User: A phenylalanine sits in one loop of this otherwise mostly strand-built site on GrlR, a negative regulator of bacterial type III secretion. I have an antibody Fv to go with it.

The target sequence is: MTVEALWSVEFVSNAGDVGAGVAIFENGNIYGGDGTYYYTGKYKIANSQVDATVKVVHYAGQPLSIFGHDPQPFDLTIGGPVSDSVMNLAGIRMDDVSKHMGLRLTKRAELP

The starting heavy and light chains are: VH: EVQLLESGGDLIQPGGSLRLSCAASGVTISSYHMSWVRQAPGKGLEWVSIIHYKGRTFYADSVKGRFTISRDNSKNTLYLQMHSLRAEDTAVYYCARHPDYTPMDVWGKGTTVTVSS VL: DIVMTQSPSFLSASVGDRVTITCRASQGILGPLAWYQQKPGKAPKLLIQAANRLQSGVPSRFSGSGSGTEFTLTISSLQPEDFATYYCQQDLFMQYTFGQGTKVEIK

Modelled complex:
């Protein structure tokens, strides 16, 4: 089973704010973004689990994330069960563990 | 001191409707997420619904389509409108406050809904 | 949907005992877990958030630990006032799920 693909990401913070974006998983790397933030990171697969670390950086528009006012970069730890079609993952802010989120990834395209 | 007081619980027949109220004092409820949680007699806690401080709502699958959470900010009051009530909706209903990024830290004392034929 | 399973469902212990309650999630949740205490006839009281962060005013004999799928609540020295039912709760995707509860009786 491979997670290498283009994924849509729908996310909900524990403050109840929602967002959406896209992410590419390829060769242990994550690349993606939405209209306001871009994402870069790394992932590993072991025991049918994905573990990832992702940096989130403001690049456009108002610096409002699903966690509120976030003009500075921040890091997420993300993990959960692997699937080849839909992954329901958990994410947590590395700078503030009280801030966390659910992420639903849906495979949208195979990589070229 | 923050206090939440539920009211509107009653005995009602299956298929009936009720509206529960949660009056808040010592807190502005529009600044917080607010939830309803219920507990059937002798059973555990079951989350029912939440309203986000910006107004977005979420529901447990067991009540979706039958229950509506709402609030009146001018009255500082949270509501749960219940329709198509069933015997399994019998419970004590609590309202609860969620500070930003914190679980339910303030609870009301509950109001009892009994649905029986 | 995430199912939270507590063990044991029922526990009897003496004053001064160390008590451990386990909560297992059906999938990894990383750390958004909360613990509540409920005494008979009363509303629940929040004890712990984020798996291990103790709420203000909660005695230090309570502690939480764990990550991923397994979390524990520990009472280091059980007191008579700790007779209660304890619930874990997760909130991933704004879908709040409680464990079925663990009733603790003092011998």
């Amino acid at each position: 089973m491979t997670v290498e693909a283009l994924w849509s990401v729908e996310f909900v913070s524990n403050a109840g704010d929602v967002g959406a974006g896209v992410a590419i998983f390829e060769n242990g790397n994550i690349y993606g973004g939405d209209g306001t933030y871009y994402y870069t990171g790394k992932y590993k697969i072991a025991n049918s689990q994905v573990d990832a670390t992702v940096k989130v950086v403001h690049y456009a528009g108002q610096p409002l994330s699903i966690f509120g006012h976030d003009p500075q970069p921040f890091d997420l730890t993300i993990g959960g069960p692997v699937s080849d079609s839909v992954m329901n993952l958990a994410g947590i802010r590395m700078d503030d563990v009280s801030k966390h989120m659910g992420l639903r990834l849906t495979k949208r395209a195979e990589l070229p | 001191e923050v206090q939440l007081l539920e009211s509107g619980g009653d005995l009602i027949q299956p298929g009936g409707s009720l509206r529960l109220s949660c009056a808040a004092s010592g807190v502005t409820i529009s600044s917080y997420h607010m939830s309803w949680v219920r507990q059937a007699p002798g059973k555990g806690l079951e989350w029912v619904s939440i309203i986000h401080y910006k107004g977005r709502t979420f529901y447990a699958d067991s009540v979706k389509g039958r229950f509506t959470i709402s609030r009146d900010n001018s009255k500082n009051t949270l509501y749960l409108q219940m329709h198509s009530l069933r015997a399994e909706d019998t419970a004590v209903y609590y309202c609860a406050r969620h500070p930003d990024y914190t679980p339910m830290d303030v609870w009301g004392k509950g109001t009892t809904v009994t649905v029986s034929s | 949907d995430i199912v939270m399973t507590q063990s044991p469902s029922f526990l009897s212990a003496s004053v001064g005992d160390r008590v451990t309650i386990t909560c297992r999630a059906s999938q990894g949740i990383l750390g958004p877990l909360a613990w509540y205490q409920q005494k008979p006839g009363k509303a629940p009281k929040l004890l712990i958030q984020a798996a291990n962060r103790l709420q203000s005013g909660v005695p230090s004999r309570f502690s939480g630990s764990g990550s991923g799928t397994e979390f524990t609540l520990t009472i280091s020295s059980l007191q008579p006032e700790d007779f209660a039912t304890y619930y874990c709760q997760q909130d991933l995707f704004m879908q709040y799920t409680f464990g079925q509860g663990t009733k603790v009786e003092i011998k």

Expert: Every structure and outcome here is a computed estimate, with nothing measured. Numbering runs sequentially along each chain, without an antibody scheme.

User: The starting Fv has no reliable pose, so its contacts are unknown. Does F to W at heavy position 58, in CDR-H2, leave binding unchanged?

Expert: No, predicted binding goes up, making this mutant the baseline. The tryptophan lies against target G16, where the lack of a side chain probably lets a broad ring approach the backbone.

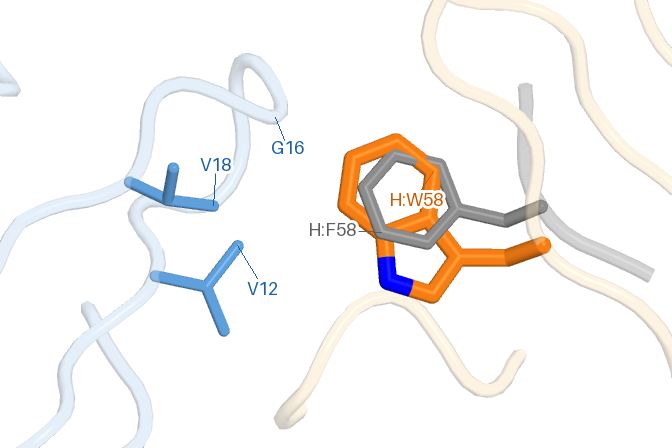
Heavy F to W at position 58 near target G16, with the old side chain gray, the new orange and target residues blue. Throughout, dashed lines are the polar contacts of just the one model drawn; some don't hold up in repeat predictions, and the text doesn't count them.

User: Light F93, in CDR-L3, touches target V12, N88, G102, L103 and R104. Is the binder improved by F to V?

Expert: It appears not; predicted binding worsens sharply. No reliable pose remains, perhaps because valine is too small to span that patch.

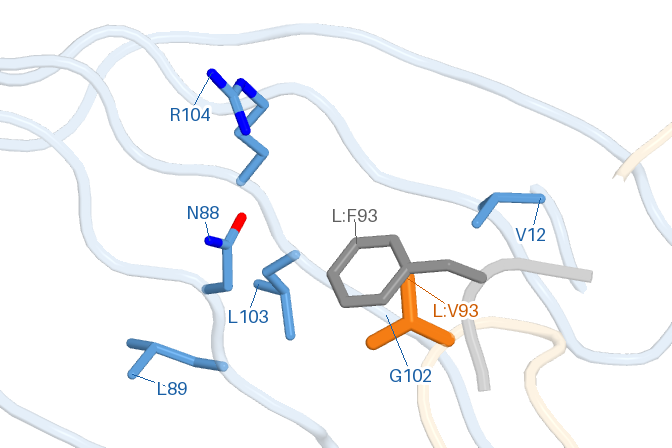
Light F to V at position 93, with target V12, N88 and R104.

User: Light P32, in CDR-L1, contacts target I92 and H100. Is binding preserved with P to I?

Expert: Preserved and greatly improved, in the prediction, so this becomes the baseline. Isoleucine keeps both partners, while heavy Y101 gains target S98 and light Q27 gains target P81. Replacing the rigid proline may let the Fv settle more closely.

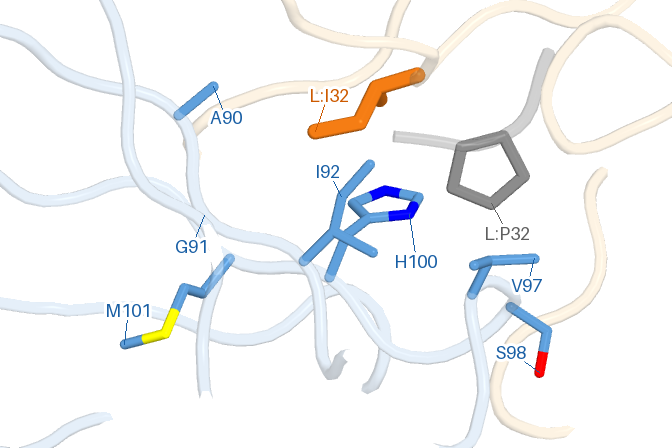
Light P to I at position 32, with target I92 and H100.

User: Light L92, in CDR-L3, meets target A90 and G102. Does L to Y leave binding unchanged?

Expert: No, predicted binding falls steeply. Tyrosine touches target N88, L89 and G102 and hydrogen-bonds to the backbone of L89 and L103. But it leaves A90, and light F93 loses target N88, suggesting that the ring crowds its neighbor.

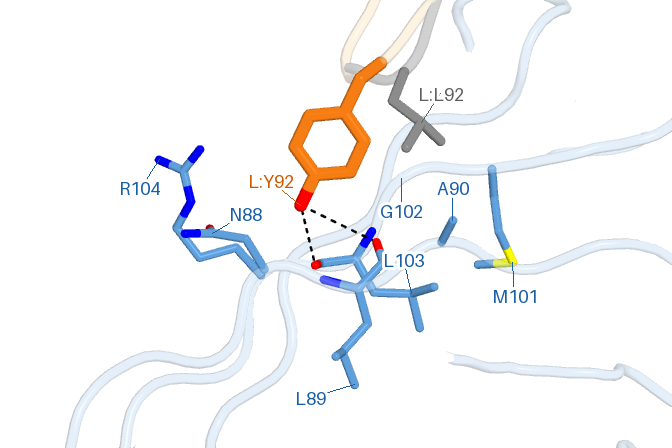
Light L to Y at position 92, with target N88, L89 and A90.

User: Heavy Y101, in CDR-H3, contacts target N14, A15, F67, S98 and K99, and hydrogen-bonds to the F67 backbone. Does Y to W improve the binder?

Expert: It appears not; predicted binding hardly changes, and tyrosine stays. Tryptophan drops the hydrogen bond but keeps those neighbors and adds target S13, while light A50 reaches target V97. Aromatic coverage may matter more than the bond.

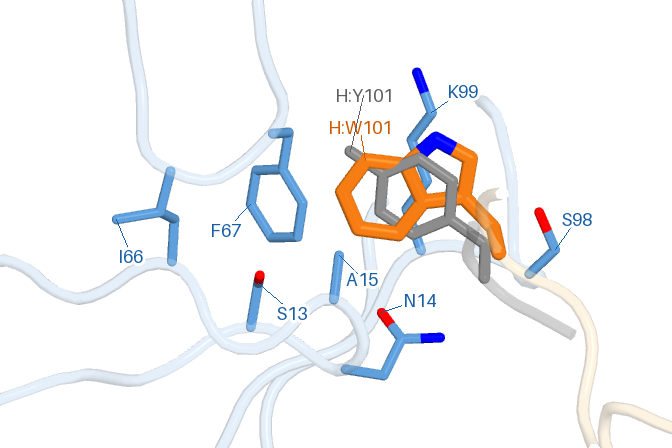
Heavy Y to W at position 101, with target S13, F67 and K99.

User: Is binding preserved when that same tyrosine goes from Y to A?

Expert: No, it is predicted to weaken. Alanine retains target N14 and A15, and its backbone hydrogen-bonds to N14. Losing F67, S98 and K99 is the likely cost.

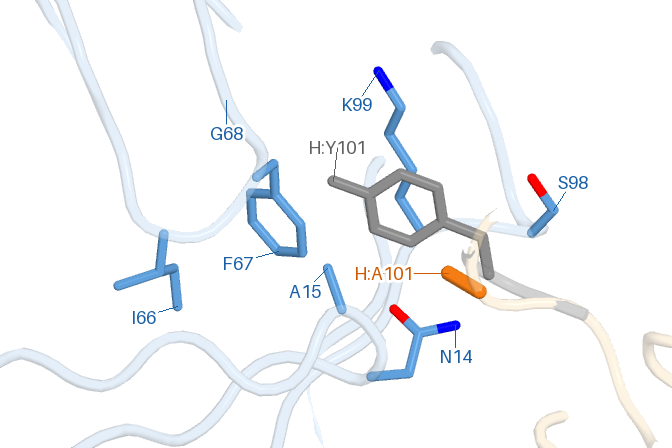
Heavy Y to A at position 101, with target N14, A15 and F67.

User: Light Q27, in CDR-L1, rests on target P81 and hydrogen-bonds to the backbone of target N88. Does Q to E leave binding unchanged?

Expert: No, modelled binding goes down. Glutamate only grazes P81 and loses the bond, plausibly because its carboxylate cannot donate a hydrogen as the amide can.

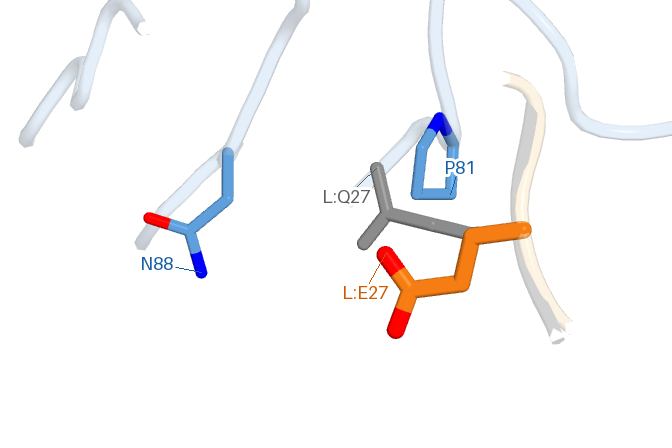
Light Q to E at position 27, with target P81 and N88.

User: Light G31, also in CDR-L1, just brushes target I92. Is the binder improved by G to E?

Expert: It appears not; the prediction is about level, so glycine stays. Glutamate makes fuller contact with I92, though a charged group may gain little beside a hydrophobic one.

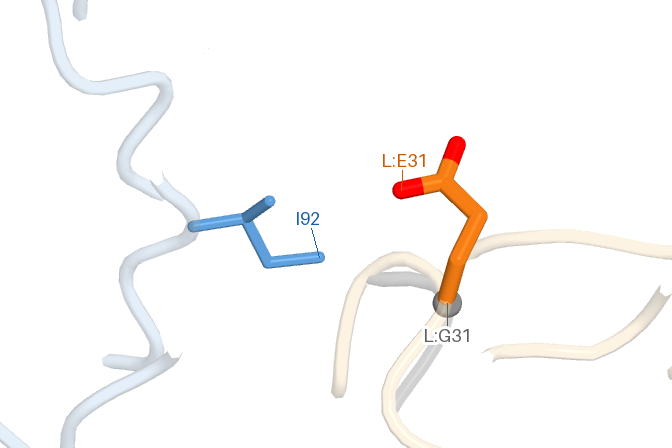
Light G to E at position 31, with target I92.

User: Light D91, in CDR-L3, touches and hydrogen-bonds to target H100. Is binding preserved with D to G?

Expert: No, the computed loss is large. Glycine makes no lasting target contact. The aspartate–histidine pairing probably anchors this loop, though glycine's flexibility could also hurt.

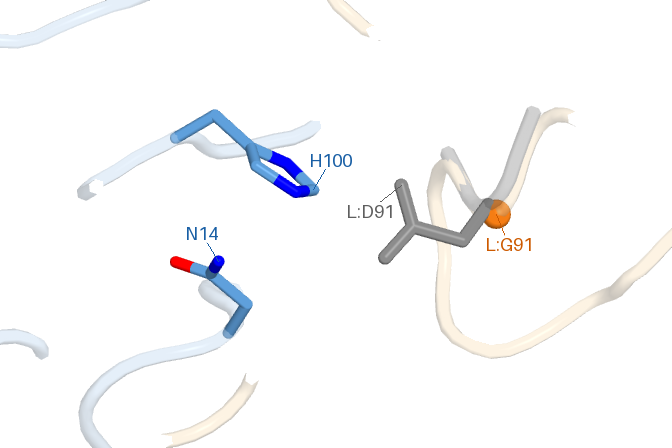
Light D to G at position 91, with target N14 and H100.

User: Heavy R56, in CDR-H2, leans on target V18. Does R to T leave binding unchanged?

Expert: Yes, it is predicted to be about the same, and arginine stays. Threonine has no consistent contact with the target, so touching V18 seems to contribute little.

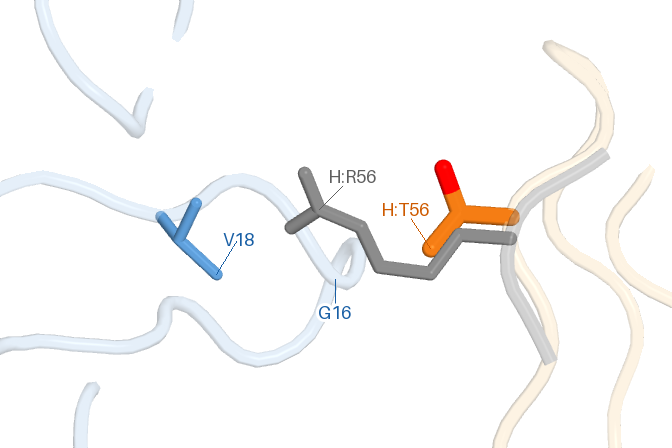
Heavy R to T at position 56, with target G16 and V18.

User: Heavy H52, in CDR-H2, touches target G16 and hydrogen-bonds to target D17 and the A15 backbone. Is the binder improved by H to N?

Expert: It appears so; predicted binding rises, and this becomes the baseline. Asparagine keeps only the A15 bond, but heavy Y53 now touches and hydrogen-bonds to target D17, and heavy K54 forms a salt bridge with it. The smaller side chain may let these neighbors engage the acid.

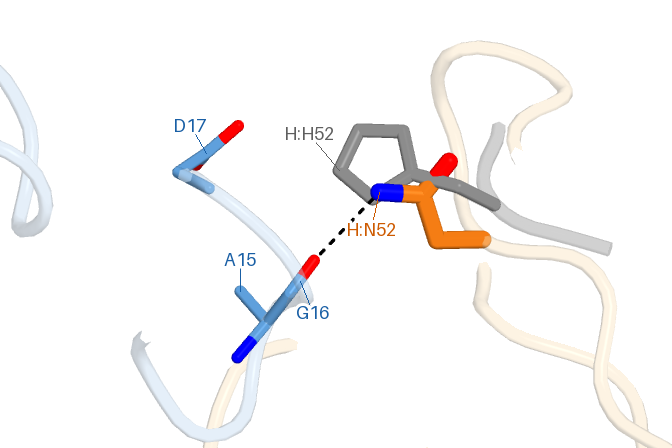
Heavy H to N at position 52, with target A15, G16 and D17.

User: Light F93 still covers target V12, N88 and G102 through R104. Is binding preserved with F to K?

Expert: No, it drops heavily in the prediction. Lysine reaches only V12 and G102. Like valine, it lacks the broad ring this patch seems to need, and its charge may sit poorly near target R104.

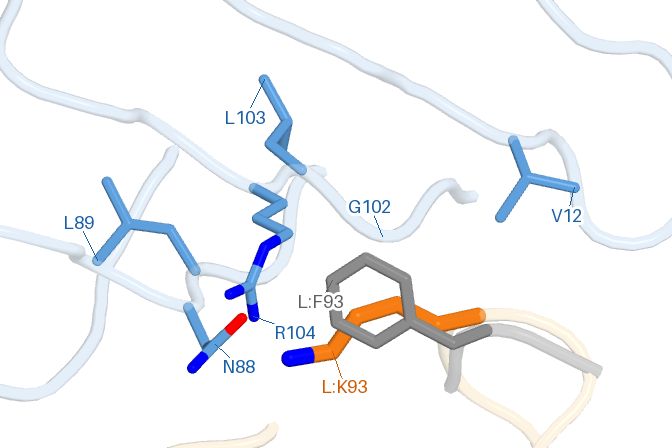
Light F to K at position 93, with target V12, G102 and R104.

User: Light L30, in CDR-L1, nestles among target T77, I78, A90, G91 and I92. Does L to F leave binding unchanged?

Expert: No, predicted binding declines. Phenylalanine trades target G91 for G79, and heavy N52 gains a hydrogen bond to the target G16 backbone. These contacts don't clearly explain the decline; the flat ring may simply fit less well.

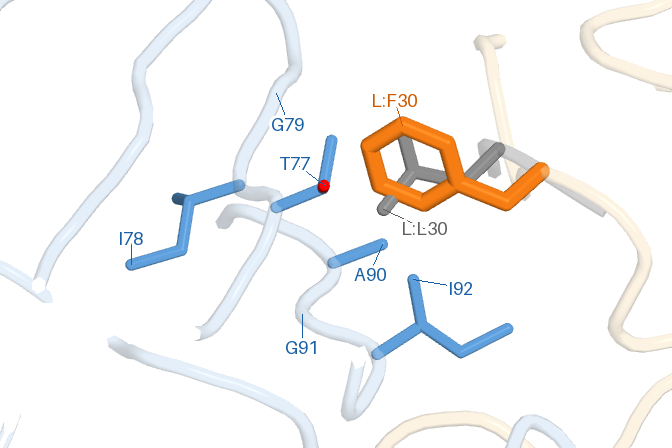
Light L to F at position 30, with target T77, G79 and G91.

User: In the current baseline, light L92 contacts only target A90. Does L to I improve the binder?

Expert: It appears not; computed binding stays much the same, and leucine remains. Isoleucine also meets A90, suggesting that a similarly sized aliphatic group fits where tyrosine does not.

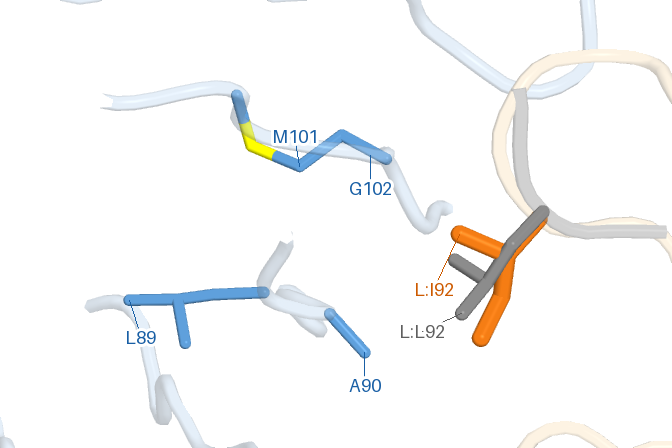
Light L to I at position 92, with target A90 and G102.

User: Heavy R56 still rests against target V18. Is binding preserved with R to K?

Expert: Yes, essentially preserved in the prediction, so the baseline stands. Lysine only skims target G16 and V18. Together with threonine, it points to a tolerant position.

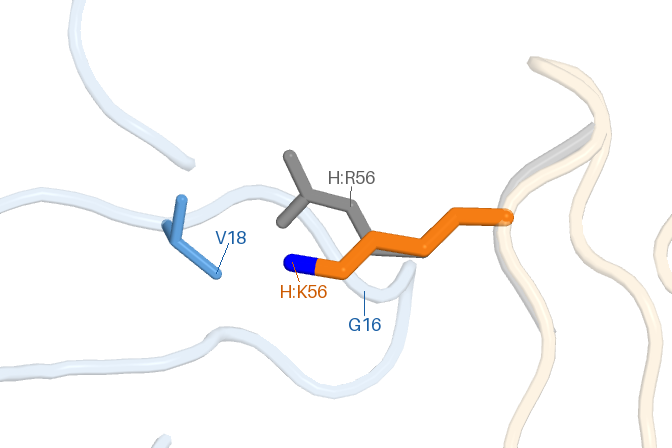
Heavy R to K at position 56, with target G16 and V18.

User: Heavy D100, in CDR-H3, lightly touches target N14 and A15. Does D to A leave binding unchanged?

Expert: Yes, predicted binding is roughly level, and aspartate stays. Alanine grazes only A15, and light M94 loses its contact with that target residue. These contacts seem to carry little weight.

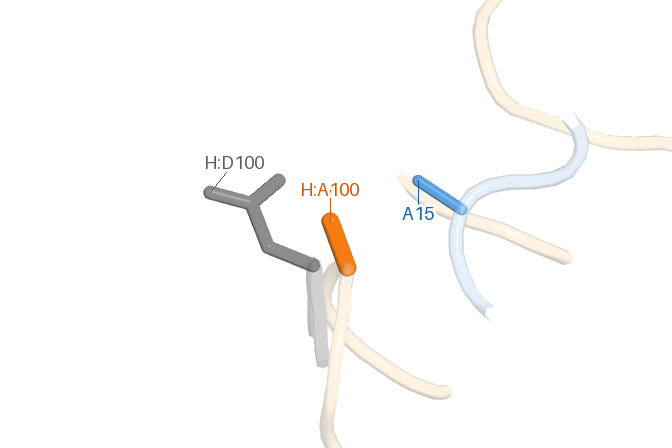
Heavy D to A at position 100, with target A15.

User: Heavy Y101 still spans target N14, A15, F67, S98 and K99. Is the binder improved by Y to K?

Expert: It appears not; predicted binding worsens. Lysine touches only target K99, a like charge, although heavy N52 gains a hydrogen bond to the target G16 backbone. As with alanine, lost aromatic coverage is the likely cause.

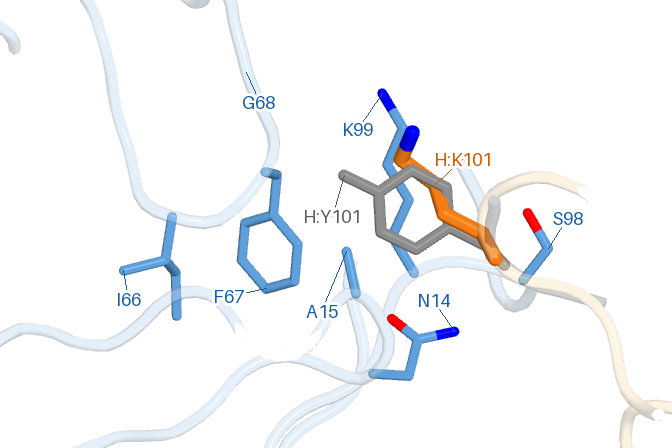
Heavy Y to K at position 101, with target F67 and K99.

User: Which design comes out best?

Expert: It carries three mutations: F to W at heavy position 58, H to N at heavy position 52, and P to I at light position 32. Its interface is confidently modelled, and its predicted binding far exceeds that of the starting Fv.

Its chains are: VH: EVQLLESGGDLIQPGGSLRLSCAASGVTISSYHMSWVRQAPGKGLEWVSIINYKGRTWYADSVKGRFTISRDNSKNTLYLQMHSLRAEDTAVYYCARHPDYTPMDVWGKGTTVTVSS VL: DIVMTQSPSFLSASVGDRVTITCRASQGILGILAWYQQKPGKAPKLLIQAANRLQSGVPSRFSGSGSGTEFTLTISSLQPEDFATYYCQQDLFMQYTFGQGTKVEIK

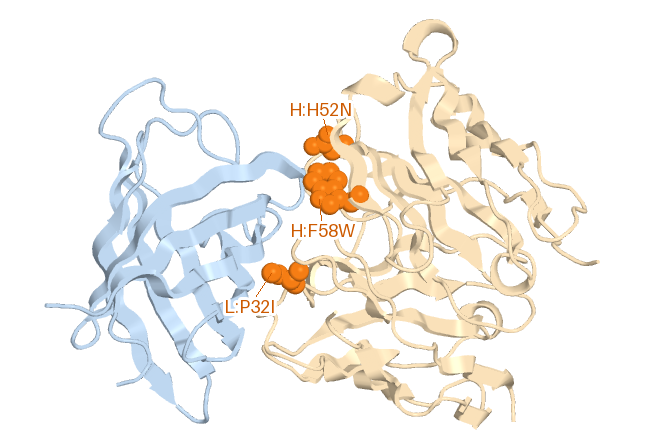
The final complex, with the target pale blue, the binder pale orange and the mutated side chains as orange spheres.

User: What does this target want from a binder?

Expert: On the light chain, the predictions favor phenylalanine at 93 over the target's V12 and G102–R104 patch, and aspartate at 91 against target H100. They prefer isoleucine at 32 and leucine at 30 around target I92, leucine or isoleucine at 92 on target A90, and a glutamine amide at 27 for the target N88 backbone.

On the heavy chain, they favor tyrosine or tryptophan at 101 beside target F67, tryptophan at 58 over target G16, and a compact asparagine at 52, with Y53 and K54 engaging target D17. Heavy 56, heavy 100 and light 31 tolerate the changes tried.

They disfavor removing the rings at light 93 or heavy 101, adding rings at light 30 or 92, stripping the side chain from light 91, and putting an acid at light 27.